# Nanobody changes against a bacterial ABM domain-containing protein

Target, a bacterial ABM domain-containing protein: MVTKGLYVAFEAKPGLEGAVADFLKAGLSIVNKERDTTAWFALEMGPAKFGIFDVFEKEDGRDFHLNGDLAKLLFSRADELFSSPPVVQKLDVIASKLP

Starting nanobody (VHH), numbered sequentially: QVQLQESGGGLVQAGGSLRLSCAASGNISNIAITGWYRQAPGKERELVASIDMRGLTGYADSVKGRFTISRDNAKNTVYLQMNSLKPEDTAVYYCAASLLMRIGDPRLPEEDVAYWGQGTQVTVSS

Computed backbone of the complex, before any changes:
Amino acid sequence: MVTKGLYVAFEAKPGLEGAVADFLKAGLSIVNKERDTTAWFALEMGPAKFGIFDVFEKEDGRDFHLNGDLAKLLFSRADELFSSPPVVQKLDVIASKLP
Amino acid sequence: QVQLQESGGGLVQAGGSLRLSCAASGNISNIAITGWYRQAPGKERELVASIDMRGLTGYADSVKGRFTISRDNAKNTVYLQMNSLKPEDTAVYYCAASLLMRIGDPRLPEEDVAYWGQGTQVTVSS
């Protein structure tokens, strides 16, 4: 049962939209190693706009993800790839349907 | 629901120090950034200091070098150490918390604040 969520929103610098999309696609192999990340979605949300939505059974799985390899890579490349600081929102999941 | 309770305000002479506390209770796991606002009589409310969940801090120019924000996660409490106080620091100080933050940017815009404390008065006399 997922109870915690995380939403990260960011905008690619002009001309780097493809690089951001490629980065997110490559991130799947990293996040697949995270046992406690129950579901993870990389999103296109409009011109140059991207997001990540993910869900966790407990707060400790979310904390692990926030300190994990994909998060470190995203934060280290933020100035290179994004036109503004990424926005992170911590969420409670009040209802869910997963396979 | 999050409750924020300020304490530590009071009357102090110019040059003195106070430490404000903001104790958080309730469903606090989603707080991403906590800060202190202040409002002097007849003035707009202004952000004084902030600390995000990663420990990055920010300060208003008027308090840099004099005020220090810190957090004790075991007590779910954020502190504002105020040194070298001046009469212009006189205000009601409000604890503020948001569920969202900006990576590498410790700002806490008023429109992002989800929870406010009731405020604690700080009065600095000459």

All structures and effects described here are unverified predictions from a structural model, not measurements.

## CDR3 along the target's strand

The predicted effect of R102V, in CDR3, was strongly detrimental to binding. The arginine had only grazed target P85, P86 and V87, while valine settled against P85. These contacts don't explain the drop, though a β-branched residue may suit this loop poorly. The starting design remained the incumbent, the best so far.

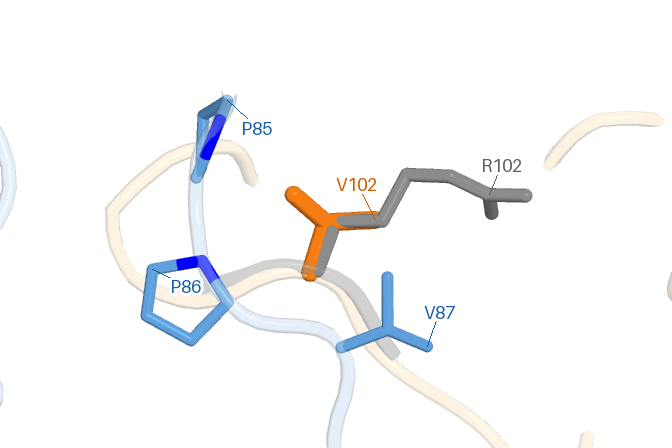
R102V near target P85, P86 and V87, with the old side chain gray, the new one orange and target residues blue. Throughout, dashed lines are the polar contacts of just the one model drawn; the discussion ignores those that don't recur across predictions.

According to the prediction, the next mutant, M101F, bound better than the incumbent. Both residues made a main-chain hydrogen bond with V88 in a target strand, but phenylalanine also laid its ring against that valine. The added nonpolar contact may have helped, and F101 was carried forward.

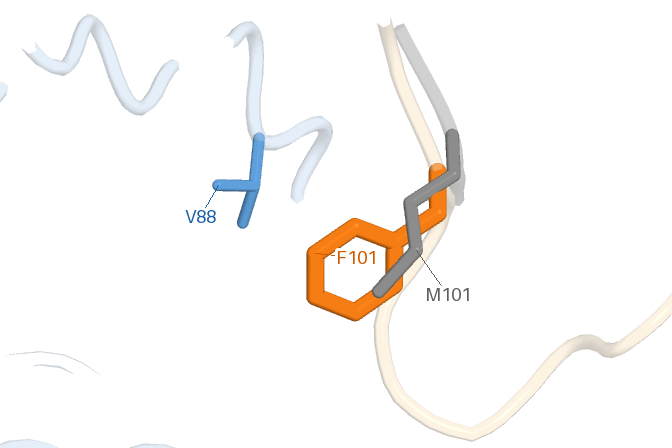
M101F beside target V88.

Enlarging the ring with F101W hurt predicted binding. Tryptophan kept both interactions with target V88 and reached F75 in a target helix, but binder L99 lost its main-chain hydrogen bond with target K90. The bulkier ring may have nudged CDR3 away from the strand, so F101 stayed.

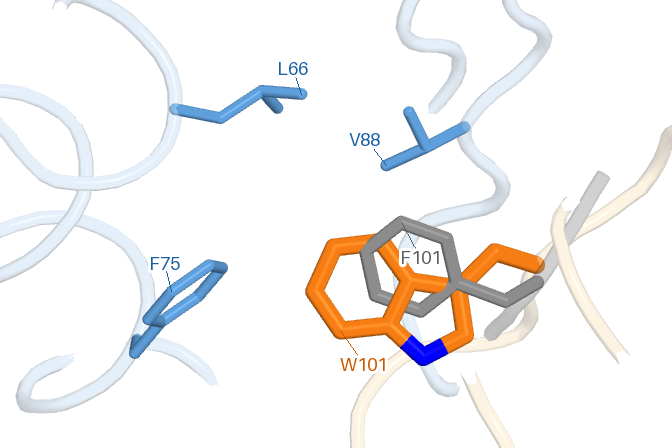
F101W with target L66, F75 and V88.

With L99N and L100T together in CDR3, the modelled nanobody engaged the target better than the incumbent did. N99 kept the main-chain bond with target K90 and added a side-chain hydrogen bond to that residue's backbone, which leucine cannot make. T100 still rested against target Q89 but gave up the leucine's contact with V87. Polar side chains plausibly suit this stretch of strand, although neither change can be credited alone. Both were kept.

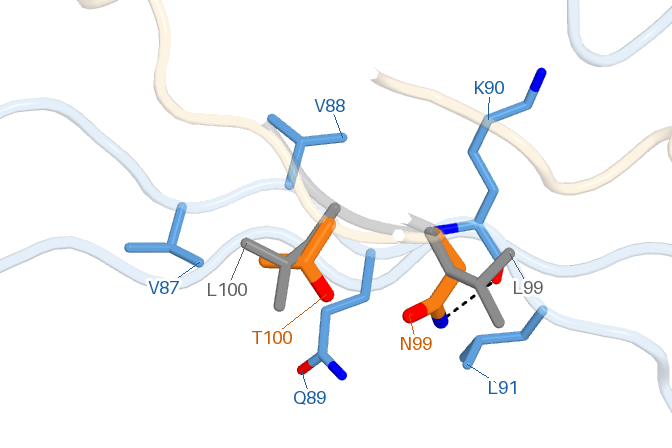
L99N and L100T along target V87, V88, Q89, K90 and L91.

## The three loops around target K90 and D92

M53I, in CDR2, was predicted to make no real difference to binding. Methionine had lain against target L66 and K90, whereas the shorter isoleucine only brushed L66. That packing seemed to contribute little, and the incumbent kept M53.

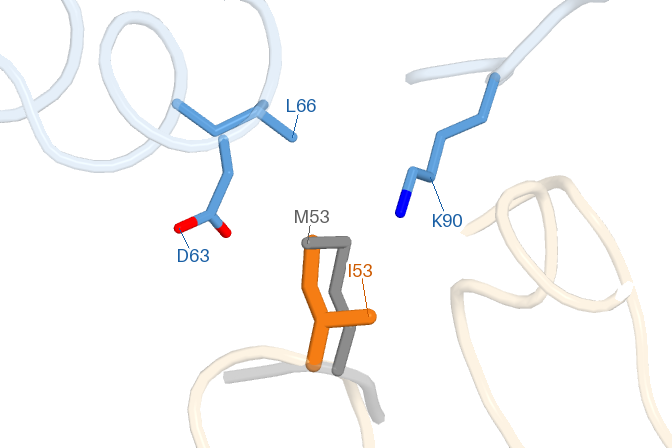
M53I near target D63, L66 and K90.

In silico, the N99H mutant's predicted affinity was on par with the incumbent's. Histidine preserved the main-chain bond with target K90 but lacked the asparagine's side-chain bond. That extra bond therefore looked dispensable, and a doubtful explanation for the earlier gain. N99 stayed.

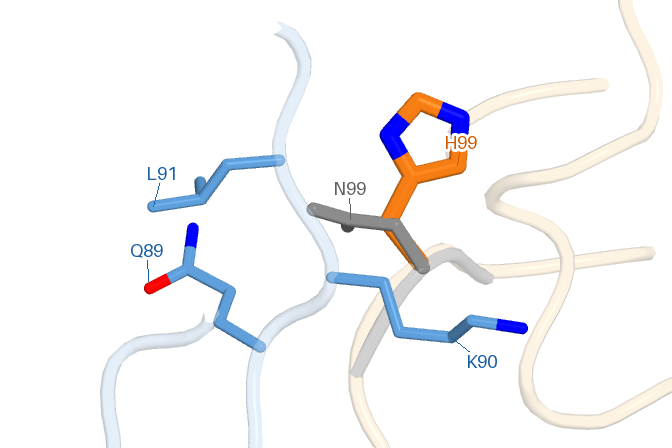
N99H beside target Q89, K90 and L91.

The computed effect of N27E plus N30F, both in CDR1, was strongly detrimental. N27 had hydrogen-bonded to target D92, while E27 found no lasting partner. N30 had hydrogen-bonded to target R62 and D92 and nestled against K90 and L91, but F30 merely leaned on L91 and D92. Binder I31 gained a backbone hydrogen bond to target K90. Stripping polar partners from this charged patch, while bringing an acid near D92, could explain the loss. Neither change was kept.

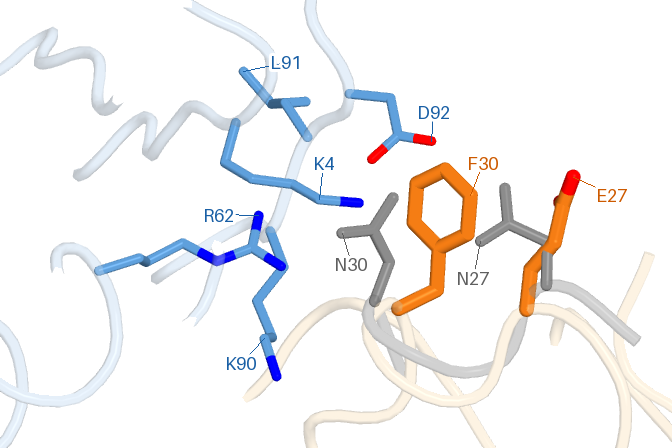
N30F and N27E with target K4, R62, K90, L91 and D92.

The N27G mutant was predicted to bind no differently from the incumbent. Glycine also gave up the hydrogen bond to target D92, so losing that bond probably did not account for the previous result. That left F30, the charge of E27, or both as suspects. N27 was retained.

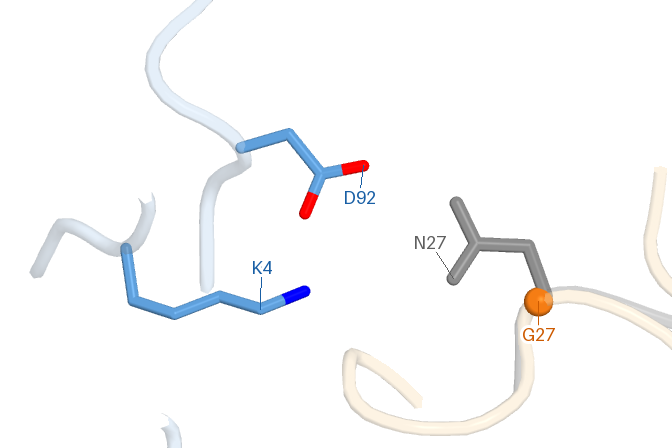
N27G near target K4 and D92.

## CDR3 against target P85 to V88

The reversion F101M was neutral for predicted binding. Methionine held the main-chain bond with target V88 but lost the side-chain packing. The earlier advantage of phenylalanine thus did not reappear with N99 and T100 present, suggesting that it depended on context. F101 stayed.

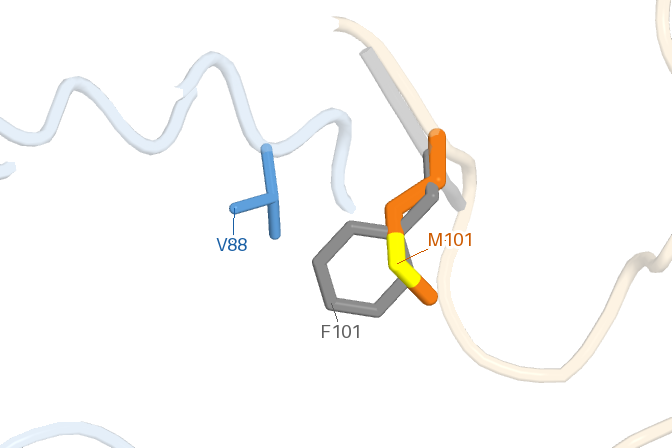
F101M beside target V88.

With R102E and D105M in CDR3, predicted engagement was far worse than the incumbent's. E102 skimmed target P85, P86 and V87 much as arginine had, while M105 lost the aspartate's contact with P85. Reversing one charge and removing another may have disturbed the loop, but the contributions could not be separated. Both changes were dropped.

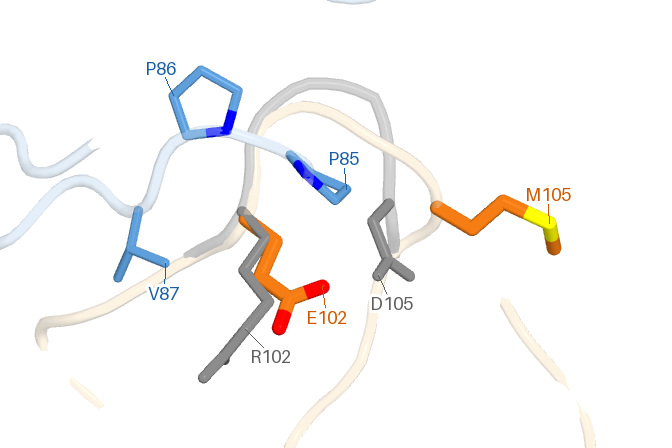
R102E and D105M near target P85, P86 and V87.

## The target's helices and the neighboring charged patch

R54Y, in CDR2, was predicted to improve binding. In the incumbent, arginine hydrogen-bonded to the backbone of target L66 and touched F75. Tyrosine kept the bond but not the F75 contact, so the contacts don't explain the gain. A neutral, less flexible side chain may be easier to settle against this helix. Y54 was carried forward.

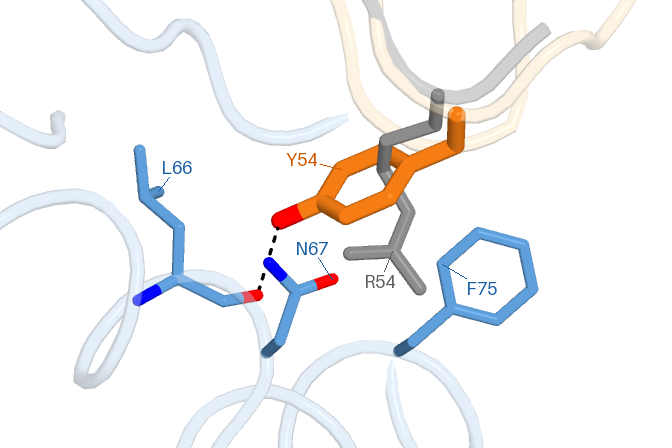
R54Y with target L66, N67 and F75.

In silico, predicted affinity declined with Y54A and I103A together. A54 could not hydrogen-bond to target L66. In CDR3, I103 had fitted against target L74, F75, P86 and V88, and alanine reached only F75, though its main-chain bond with P86 survived. Binder M53 picked up contact with target K90. Lost hydrophobic burial is a plausible cause, but the missing tyrosine could matter too. The incumbent stood.

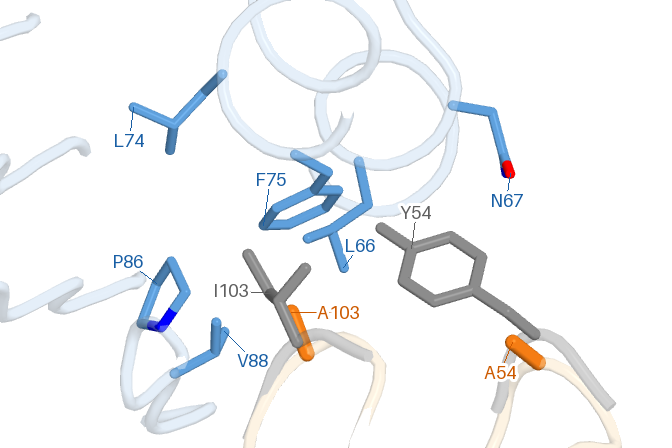
I103A and Y54A with target L66, N67, L74, F75, P86 and V88.

The modelled effect of N30E with Y54E was strongly detrimental. E30 formed salt bridges with target K4 and R62, but it also pressed against the like-charged D92 and lost the asparagine's packing with K90 and L91. E54 no longer bonded to target L66. Elsewhere, binder I31 and M53 gained contacts with target K90, while binder A32 lost its own and binder S29 lost a hydrogen bond to target K4. Repulsion and the lost contacts may have outweighed the salt bridges, and neither change was kept.

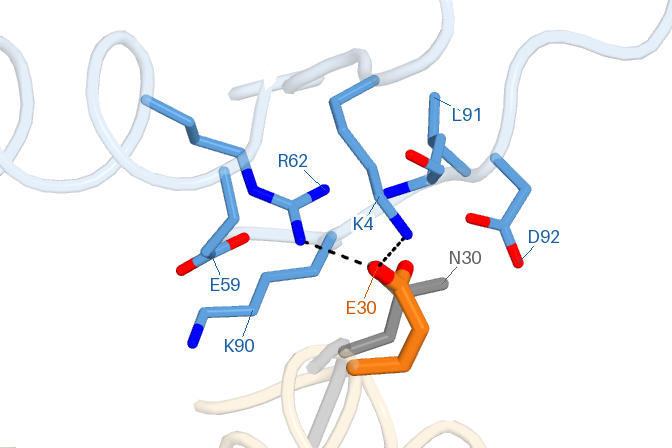
N30E among target K4, E59, R62, K90, L91 and D92.

## The loops along the strand and beside target F75

According to the prediction, the F101H mutant bound worse than the incumbent. Histidine kept the main-chain bond with target V88 but not the side-chain packing. Binder D105 lost contact with target P85, while binder N27 and S29 gained hydrogen bonds to target K4 and E59, respectively. Since methionine had been tolerated without the V88 packing, histidine's polarity was the likelier problem. F101 stayed.

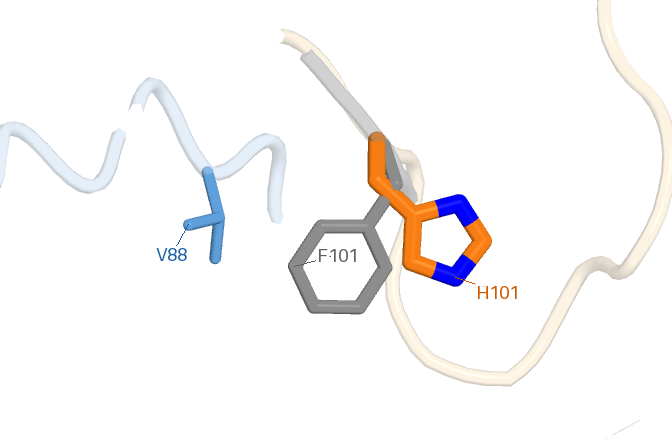
F101H beside target V88.

The CDR3 change G104Q was neutral for computed binding. Glycine had made no persistent contact, whereas glutamine lay against target F75 and hydrogen-bonded to its backbone. The cost of ordering a flexible side chain may have offset those additions. G104 was retained.

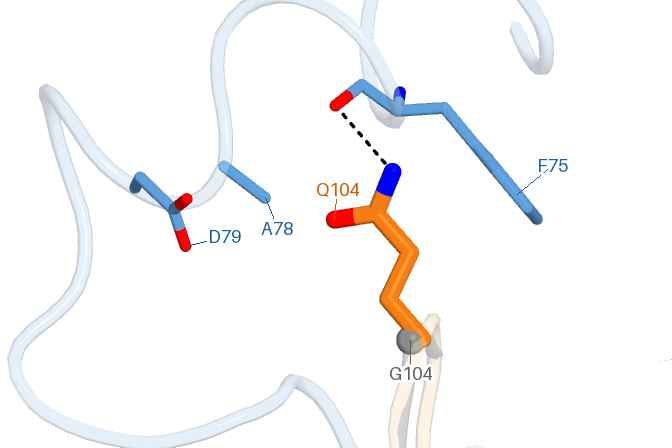
G104Q near target F75, A78 and D79.

With N30V and Y54H in place, the modelled nanobody engaged the target less well than the incumbent did. V30 touched only target K90, losing the hydrogen bonds to R62 and D92 and the contact with L91, and binder I31 again gained a backbone bond to K90. H54 kept the bond to target L66, added one to N67 and touched F75. The lost contacts point toward position 30, though neither change was tested alone. Both were discarded.

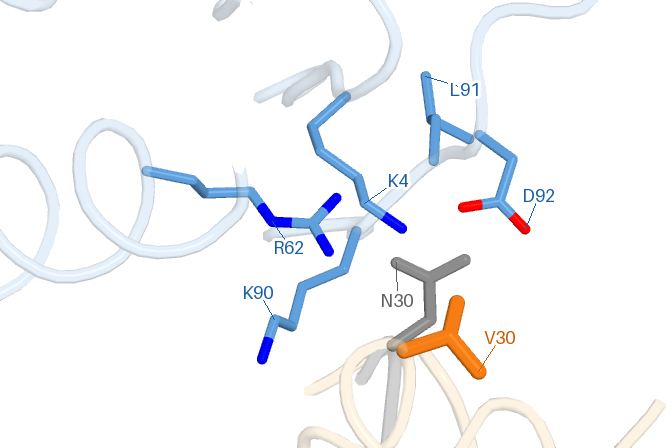
N30V with target K4, R62, K90, L91 and D92.

R102M was expected to make no difference to binding. Like arginine, methionine only brushed target P85, P86 and V87, so a positive charge seemed unnecessary here. Given the results with valine and the glutamate-containing double mutant, this position may prefer a long, flexible side chain that is not acidic. R102 stayed.

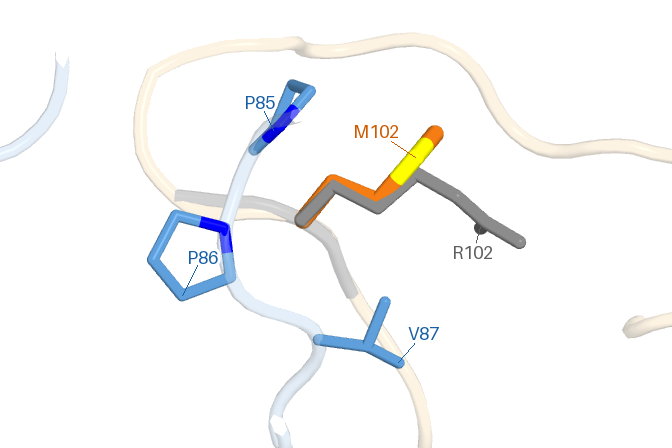
R102M near target P85, P86 and V87.

## What this target wants from a binder

The best design carried R54Y, L99N, L100T and M101F. It was predicted to bind far better than the starting nanobody, with a confidently modelled interface.

Final sequence: QVQLQESGGGLVQAGGSLRLSCAASGNISNIAITGWYRQAPGKERELVASIDMYGLTGYADSVKGRFTISRDNAKNTVYLQMNSLKPEDTAVYYCAASNTFRIGDPRLPEEDVAYWGQGTQVTVSS

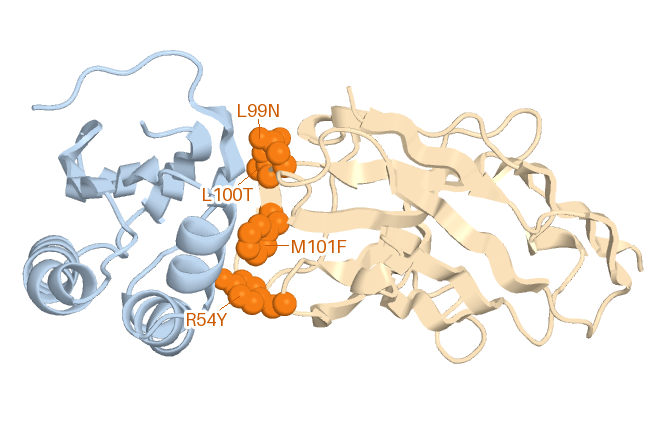
The whole final complex, with the target pale blue, the binder pale orange and the side chains that differ from the start as orange spheres.

The predictions favor a CDR3 whose main chain pairs with target K90, V88 and P86 through binder positions 99, 101 and 103. They favor polar residues at 99 and 100 (asparagine or histidine, followed by threonine) and a medium-sized hydrophobe at 101, either phenylalanine or methionine. Isoleucine at 103 covers the nonpolar patch around target L74, F75 and V88, although its contribution was never isolated.

In CDR2, they favor tyrosine at 54, bonding to the backbone of target L66. In CDR1, they favor keeping S29 and N30, whose small, neutral, polar side chains fit among the mixed charges of target K4, R62 and D92. Every mutant that replaced N30 did worse, though each carried another change. Binder positions 27, 53 and 104 tolerated the single changes tried.

The predictions argue against tryptophan or histidine at 101 and valine at 102. Less certainly, because these came in pairs, they argue against glutamate at 27, 30, 54 or 102, hydrophobes at 30, and giving up I103 or D105.